# Side-chain choices for a minibinder against a LuxR-family regulator

A glycine, the one amino acid with only a hydrogen for a side chain, lies in a helix at the heart of this binding site. The target is a LuxR-family two-component transcriptional regulator from Dyadobacter, and the binder is a helical protein of 72 residues. None of these binders has been made or assayed; structures and outcomes alike are computed.

Target sequence: MNALLIEDHAVVRMGMRLVIREVFQHAAVFESEDFNDGLRIVQEKPIDLVVLDIHLPGGQDVKMIDMIKSIRRETKILIFSGLPEDKYALKYVQAGADGYLSKRSDPEMYGEAVLAVVNDKKYLSEVVREQLVTQLPQNYNKIKRKKWIGLTDRELEISRLLIRGLWTKEIATQLELKLSTVSTFKKKIFQKCGVTSSIELSKIIDDVAAPGY

Starting binder: MREDERRVAAGARQDFANLRQAVKDGGGAITRKEENERRVEIFTKYLGIMDELGLSTHMKFYVFSFFVEYLQ

The two are predicted to dock like this:
Amino acid sequence: MNALLIEDHAVVRMGMRLVIREVFQHAAVFESEDFNDGLRIVQEKPIDLVVLDIHLPGGQDVKMIDMIKSIRRETKILIFSGLPEDKYALKYVQAGADGYLSKRSDPEMYGEAVLAVVNDKKYLSEVVREQLVTQLPQNYNKIKRKKWIGLTDRELEISRLLIRGLWTKEIATQLELKLSTVSTFKKKIFQKCGVTSSIELSKIIDDVAAPGY
Amino acid sequence: MREDERRVAAGARQDFANLRQAVKDGGGAITRKEENERRVEIFTKYLGIMDELGLSTHMKFYVFSFFVEYLQ
Repeated sequence: MNALLIEDHAVVRMGMRLVIREVFQHAAVFESEDFNDGLRIVQEKPIDLVVLDIHLPGGQDVKMIDMIKSIRRETKILIFSGLPEDKYALKYVQAGADGYLSKRSDPEMYGEAVLAVVNDKKYLSEVVREQLVTQLPQNYNKIKRKKWIGLTDRELEISRLLIRGLWTKEIATQLELKLSTVSTFKKKIFQKCGVTSSIELSKIIDDVAAPGY
Repeated sequence: MREDERRVAAGARQDFANLRQAVKDGGGAITRKEENERRVEIFTKYLGIMDELGLSTHMKFYVFSFFVEYLQ
């Protein structure tokens, strides 16, 4: 499997190389610091996966997807970006990206995203899946606008630690819980609140924490 | 989490926080290129420590996430 990392931050390329090699131990990993050099590599090498940052030198927004796919239609494209997923992911997915992975995602998702995309699956968050569903007939659009599912006391406690920037392992240590237990709570909290990150959770937590009961 | 894993995570967070503070305090004296090079140096340091301790790949991804969290 041949992968290309198009990313101007060297530390990000280092980490994503480790992620790809963990999933595909025989992967050849090519790197570029800008989009035009990345295109040259796609032309010269049989690239199976491109991990693409959308905020990089020489970037051309969603046109980058078509430019890569026009060279090699079978090349999979995983977006790996710090840009807000709720604002950007849908347009890249609709332009033909095979997945959108937030740089703010839990690190346990990095390998899953790479594996899914290389295996001809889409890697999409629940937020993006819901946005795609919203483009179906309008009578489904009004789902869960202001639903409140009060969080349990334990879920609220974990939510506050997530908002303070604690990682799953740190929360597990502080609350004397197993890592798997905190991970399950985190997934449930995010699902109940309709968010994909602690940053998004922090924006709504007062609404969640202040229900009339 | 193991004691050595906790110490690695705390050390990496502290070294990264110190870099972020130095960039903030420098008022532009530390360039974007220099900051990126220092991020690589810190991550390389902790990759080496984690390898010496025999820590899992999950730990490497966990530490990696500290360096991408604030990038755009």

The glycine is target G15, in a helix that also carries V11, V12, M14, M16, L18, V19 and E22. Target H9, F80, K103, P107 and Y110 lie nearby, and the binder meets this surface with its helices 2 and 3. Every mutation is in the binder and is compared with the running best, initially the starting design.

## Round 1: V68L

Q: What does V68L do to binding?

A: It leaves predicted binding about the same. Binder V68, on helix 3, rests against target V12 and K103, and the longer leucine also reaches F80 and Y110. Elsewhere, binder K60 gains contact with target L18 while binder F43 and L47 lose it, so gains and losses may cancel. V68 stays.

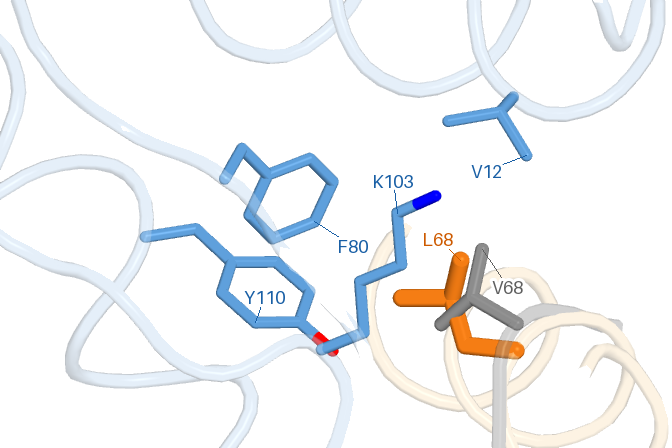
V68L beside target V12, F80, K103 and Y110, with the old side chain gray, the new one orange and target residues blue. In every panel, a dashed line is a polar contact in that particular model; the description keeps to bonds found in a majority of the models.

## Round 2: R13Q

Q: Good or bad for binding: R13Q?

A: Bad, according to the prediction. Binder R13 sits on helix 1 without any lasting target contact, yet the glutamine variant cannot be placed reliably on the target. The mutation removes a positive charge, but the contacts do not explain the decline. R13 stays.

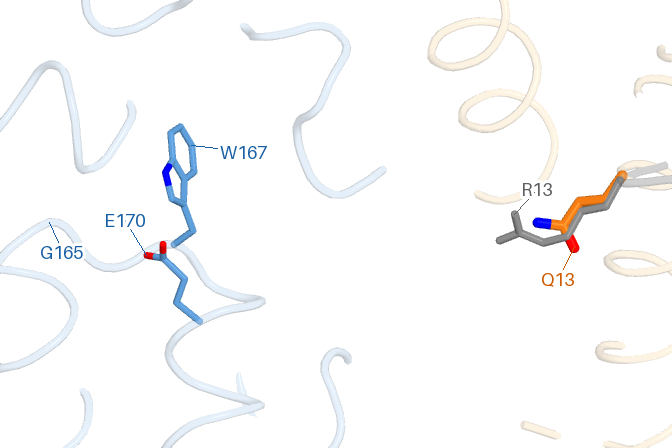
R13Q, shown with target G165, W167 and E170.

## Round 3: V68Y

Q: True or false: V68Y strengthens binding to the target?

A: False; predicted binding gets much weaker. Valine fits against target V12 and K103, whereas tyrosine leaves the binder without a well-defined binding position. Its large, rigid ring may need more room than this spot offers. The mutation is dropped.

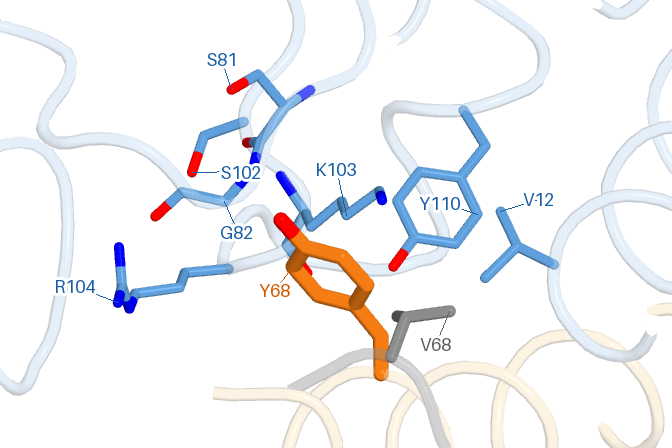
V68Y laid onto the earlier design's pose, near target V12, G82, K103 and Y110.

## Round 4: F64A

Q: Does F64A affect how the binder binds the target?

A: It seems to: modelled binding weakens sharply. Binder F64, on helix 3, lies over target G15 and against V12, M16 and Y110. A glycine leaves a hollow on a helix surface that a ring can cover, and alanine's methyl group is probably too small for the job. No dependable complex emerges, and F64 stays.

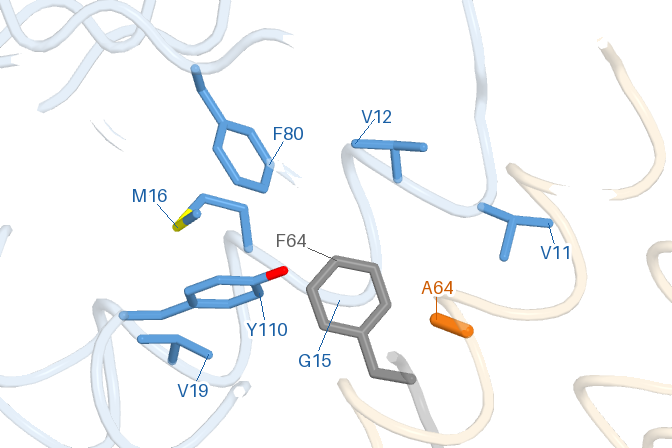
F64A among target V12, G15, M16, V19 and Y110.

## Round 5: F64I

Q: What effect does F64I have on binding?

A: It greatly impairs predicted binding. The ring's fit against target V12, G15, M16 and Y110 gives way to an uncertain placement of the binder. Isoleucine is hydrophobic too, so this result and the alanine one together suggest that the site needs phenylalanine's size and flat shape. F64 is kept.

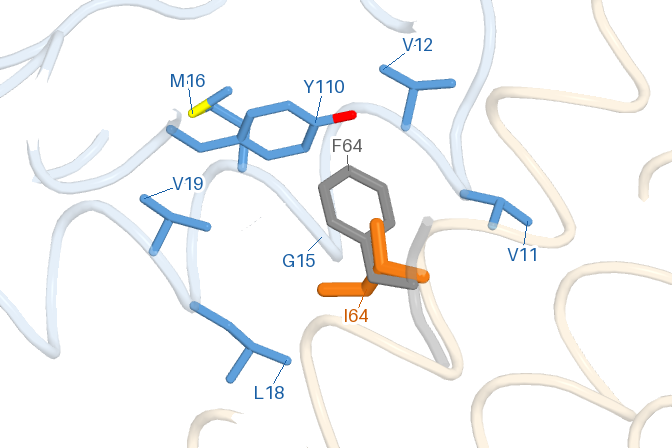
F64I with target V12, G15, M16, L18 and Y110.

## Round 6: F61E

Q: Is F61E good or bad for binding?

A: Bad, by a wide predicted margin. Binder F61, on helix 3, leans on target V19 and E22; with glutamate, no convincing arrangement is found. A carboxylate here would probably lose water beside the valine and be repelled by the target's own glutamate. The running best is unchanged.

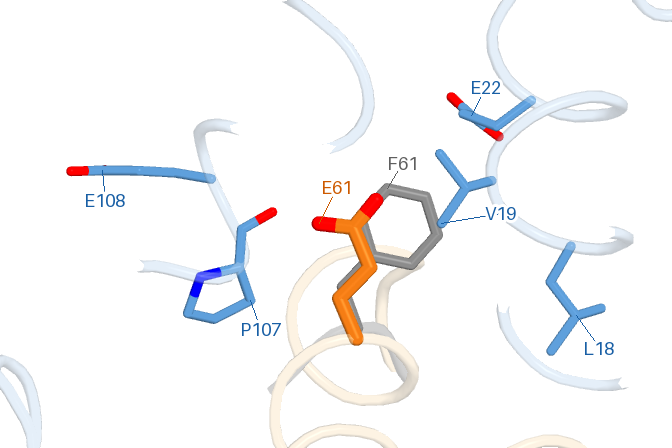
F61E superimposed on the earlier design's pose, near target L18, V19 and E22.

## Round 7: F61M

Q: True or false: F61M makes binding stronger?

A: False; computed binding gets weaker. Methionine keeps the contact with target V19 and trades E22 for L18, while binder S65 loses its contact with target P107. The side chain is suitably nonpolar, but its flexibility may make it costly to hold in place. It is not carried forward.

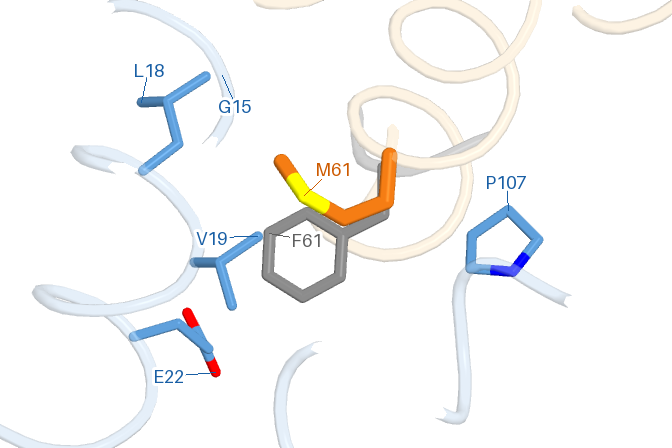
F61M beside target L18, V19, E22 and P107.

## Round 8: F61I

Q: Does F61I make a difference to binding?

A: It seems to: predicted binding improves greatly. Where phenylalanine meets target V19 and E22, isoleucine settles against L18 and V19. The gain comes even though binder L47 eases off target L18 and binder T57 loses its hydrogen bond to target E22.

Methionine reaches the same partners and fares worse, so shape is the likely difference. Compact and branched near the backbone, isoleucine may fit this hydrophobic patch with little freedom to lose. The F61I variant becomes the running best.

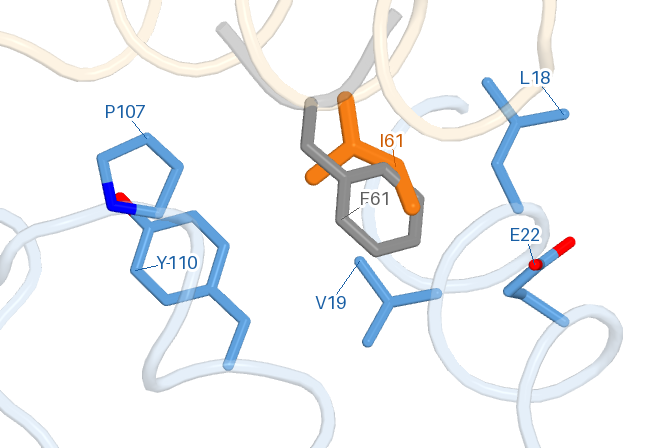
F61I with target L18, V19, E22, P107 and Y110.

## Round 9: L71Q

Q: What does L71Q do to binding?

A: It leaves modelled binding essentially unchanged. Binder L71, at the end of helix 3, rests on target H9, while glutamine only grazes H9 and V12. Binder I61 also picks up contact with target E22. Position 71 may be exposed enough to accept a polar group, but L71 stays.

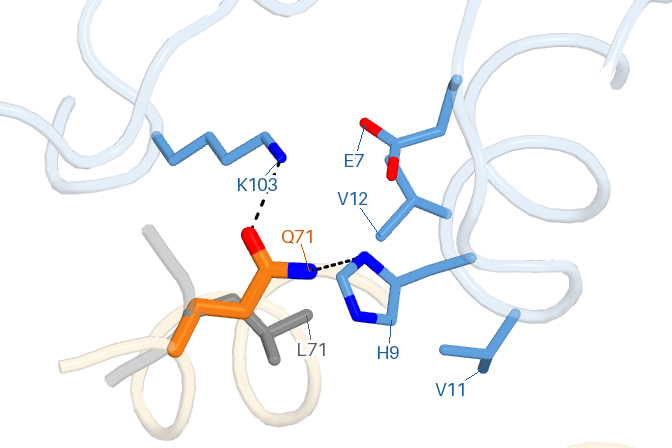
L71Q near target H9, V11, V12 and K103.

## Round 10: F43H

Q: Good or bad for binding: F43H?

A: Very bad, in the prediction. Binder F43, on helix 2, covers target V11, M14 and L18, and the histidine variant has no trustworthy bound arrangement. Histidine keeps a ring, but a smaller, polar one whose nitrogens would probably find no partners among these hydrophobic side chains. F43 stays.

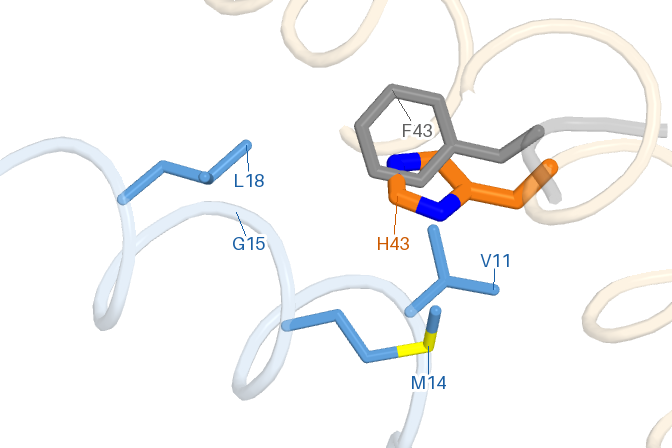
F43H facing target V11, M14, G15 and L18.

## Round 11: H58K

Q: True or false: H58K tightens binding?

A: False; predicted binding is about the same. In the running best, binder H58 on helix 3 touches target E22 and hydrogen-bonds to it. Lysine merely brushes that glutamate, while binder I61 gains contact with it. Opposite charges can attract, but a pair surrounded by water often contributes little, which may apply here. H58 stays.

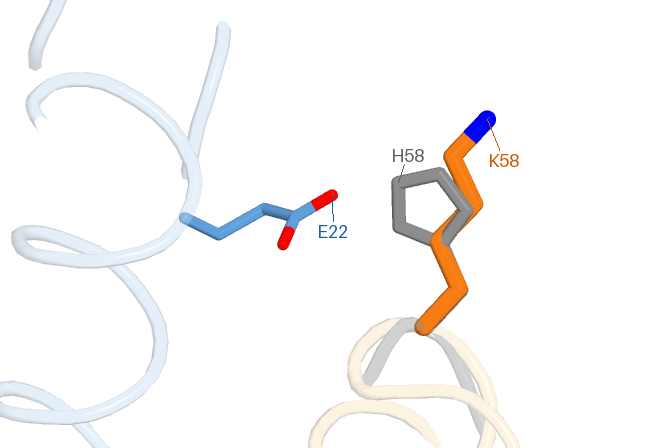
H58K beside target E22.

## Round 12: N36E

Q: Does N36E affect binding to the target?

A: It seems to: computed binding weakens greatly. Binder N36, on helix 2, only skims target H9. Glutamate presses against target H9 and A10 and hydrogen-bonds to the backbone of A10 and V11. These added contacts do not explain the loss, though the cost of partly burying a charge might. N36 stays.

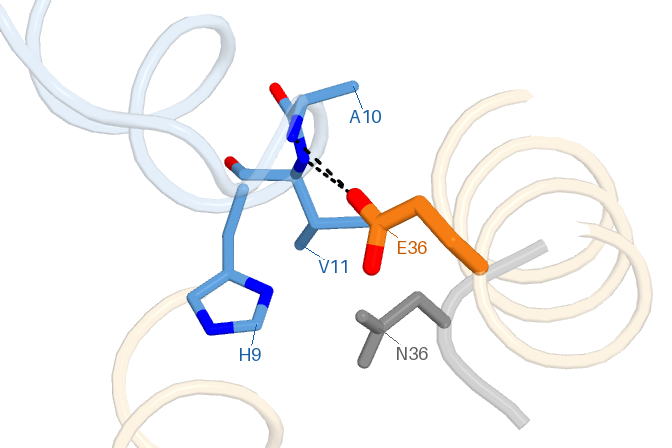
N36E with target H9, A10 and V11.

## Round 13: L47W

Q: What happens to binding with L47W?

A: It is predicted to suffer badly. Binder L47, on helix 2, lightly touches target M14 and L18. Tryptophan engages them fully, but the binder shifts: its V40 loses target A10 and M14, while its I61, Y62 and F64 gain target Y110, P107 and V11, respectively. The bulky ring may lever the helices out of a better fit. L47 stays.

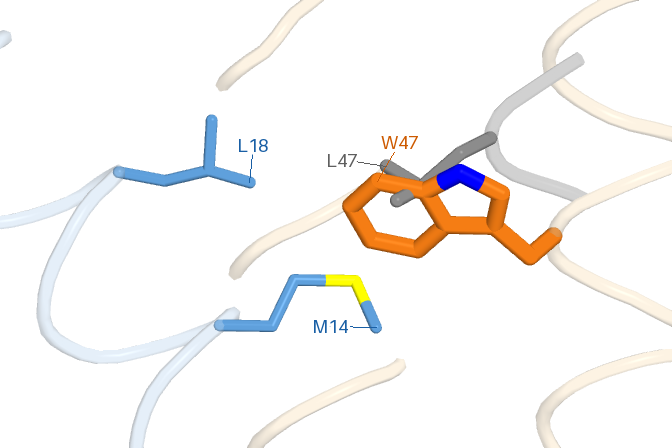
L47W next to target M14 and L18.

## Round 14: V68Y

Q: With I61 in the binder, is V68Y good or bad for binding?

A: Bad, with a large predicted loss. This time tyrosine can be placed, keeping valine's contacts with target V12 and K103 and adding F80. Binder F67 gains target V12, but binder F64 loses target M16. Crowding that disturbs the neighbouring packing would fit both tyrosine results. V68 stays.

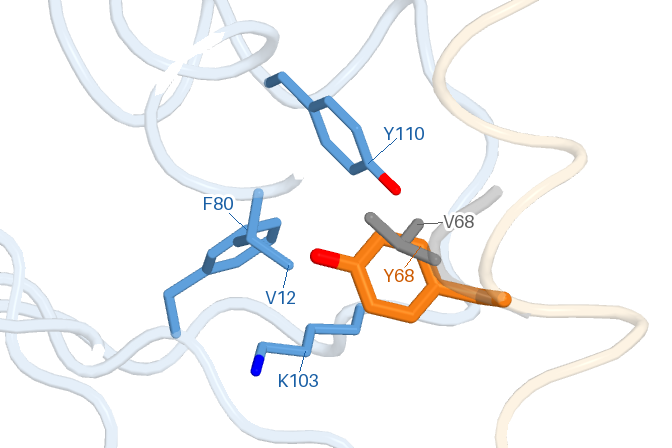
V68Y among target V12, F80, K103 and Y110.

## Round 15: R39L

Q: True or false: R39L strengthens binding to the target?

A: True, predicted binding improves. At this helix 2 position, both arginine and leucine lie against target V11, and with leucine in place binder F64 also reaches target V19. Leucine may suit the valine better because it offers a nonpolar surface with no charge attached. R39L joins F61I in the running best.

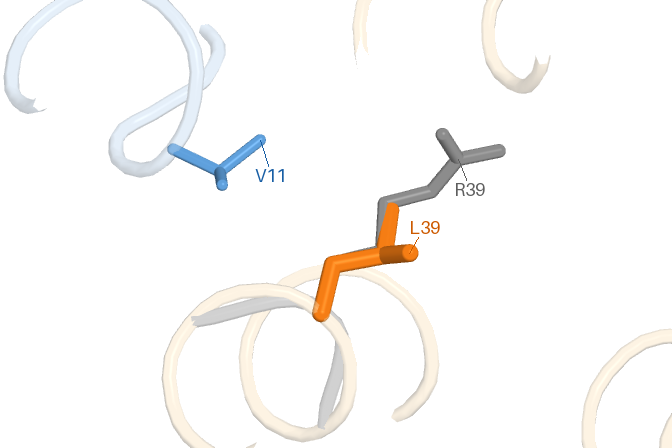
R39L beside target V11, with the old binder laid onto the new pose.

## Round 16: H58K

Q: With L39 in the binder, does H58K affect binding?

A: It doesn't appear to; the prediction hardly moves. In this background, neither histidine nor lysine at binder position 58 keeps a consistent contact with the target. That suggests the earlier hydrogen bond to target E22 is dispensable. H58 stays.

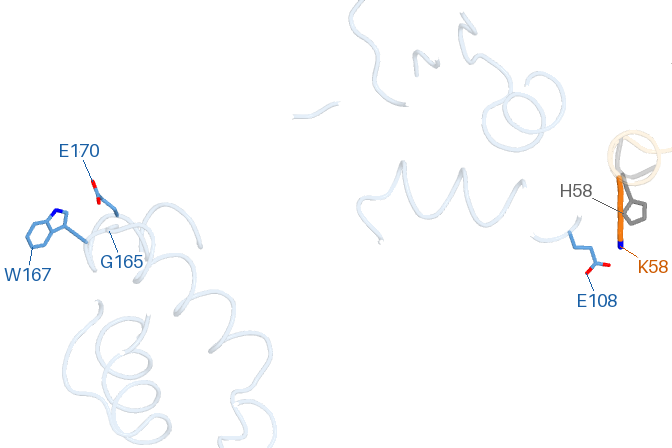
H58K, shown with target E108, G165, W167 and E170.

## Round 17: F16L

Q: What does F16L do to binding?

A: It enhances predicted binding. Binder position 16 is on helix 1, where neither side chain has a persistent target contact, and binder F64 loses its contact with target V19. The contacts do not account for the gain, although leucine might help the binder's own helices fit together. F16L enters the running best.

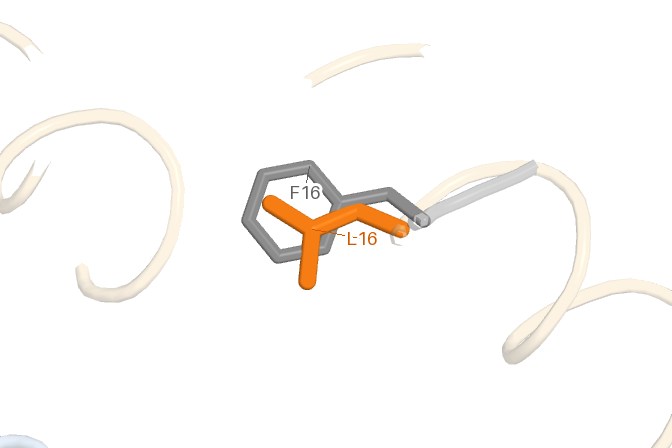
F16L in the binder, with no target residue close enough to be drawn.

## Round 18: K60R

Q: Good or bad for binding: K60R?

A: Neither, as modelled. Lysine and arginine at this helix 3 position both make only glancing contact with target L18, and binder F64 regains target V19. Exchanging one long, positive side chain for another probably matters little at the rim of the interface. K60 stays.

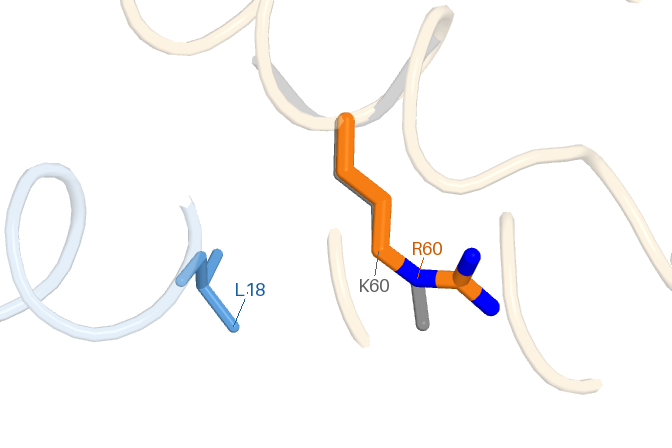
K60R near target L18.

## The final design: F16L+R39L+F61I

The best design of the series carries F16L+R39L+F61I. It ranks far above the start in predicted binding, and its interface is modelled with confidence.

Final binder: MREDERRVAAGARQDLANLRQAVKDGGGAITRKEENERLVEIFTKYLGIMDELGLSTHMKIYVFSFFVEYLQ

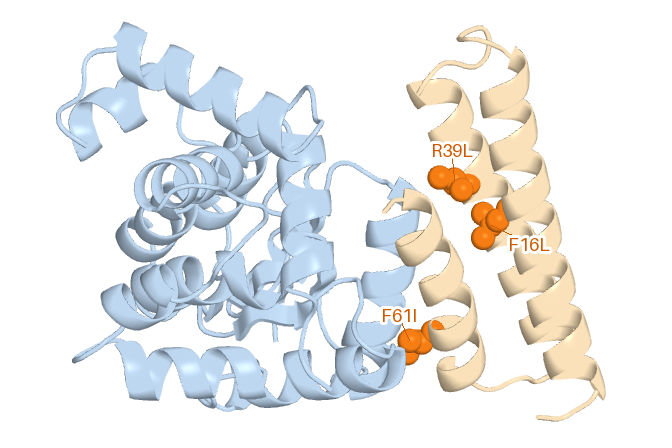
The whole final complex, with the target pale blue, the binder pale orange and the side chains of F16L+R39L+F61I as orange spheres.

## What this target wants from a binder

The predictions favor a closely fitted hydrophobic face around target G15. Phenylalanines anchor it: binder F43 covers target V11, M14, G15 and L18, and binder F64 covers target V12, G15, M16 and Y110. Binder V40 and F67 add packing on target V11, though neither is varied here.

Around these rings, medium-sized aliphatic side chains do best: isoleucine at binder position 61 against target V19, leucine at 39 against target V11, and valine or leucine at 68 beside target K103. Leucine is also preferred to phenylalanine at binder position 16, away from the interface. Binder positions 58, 60 and 71 accept the polar or charged replacements tried, with no predicted gain.

In the binder, the predictions argue against histidine at 43, alanine or isoleucine at 64, glutamate at 36 or 61, methionine at 61 and glutamine at 13. They also disfavor tryptophan at 47 and tyrosine at 68, where a bigger side chain touches more of the target yet is expected to bind far less well.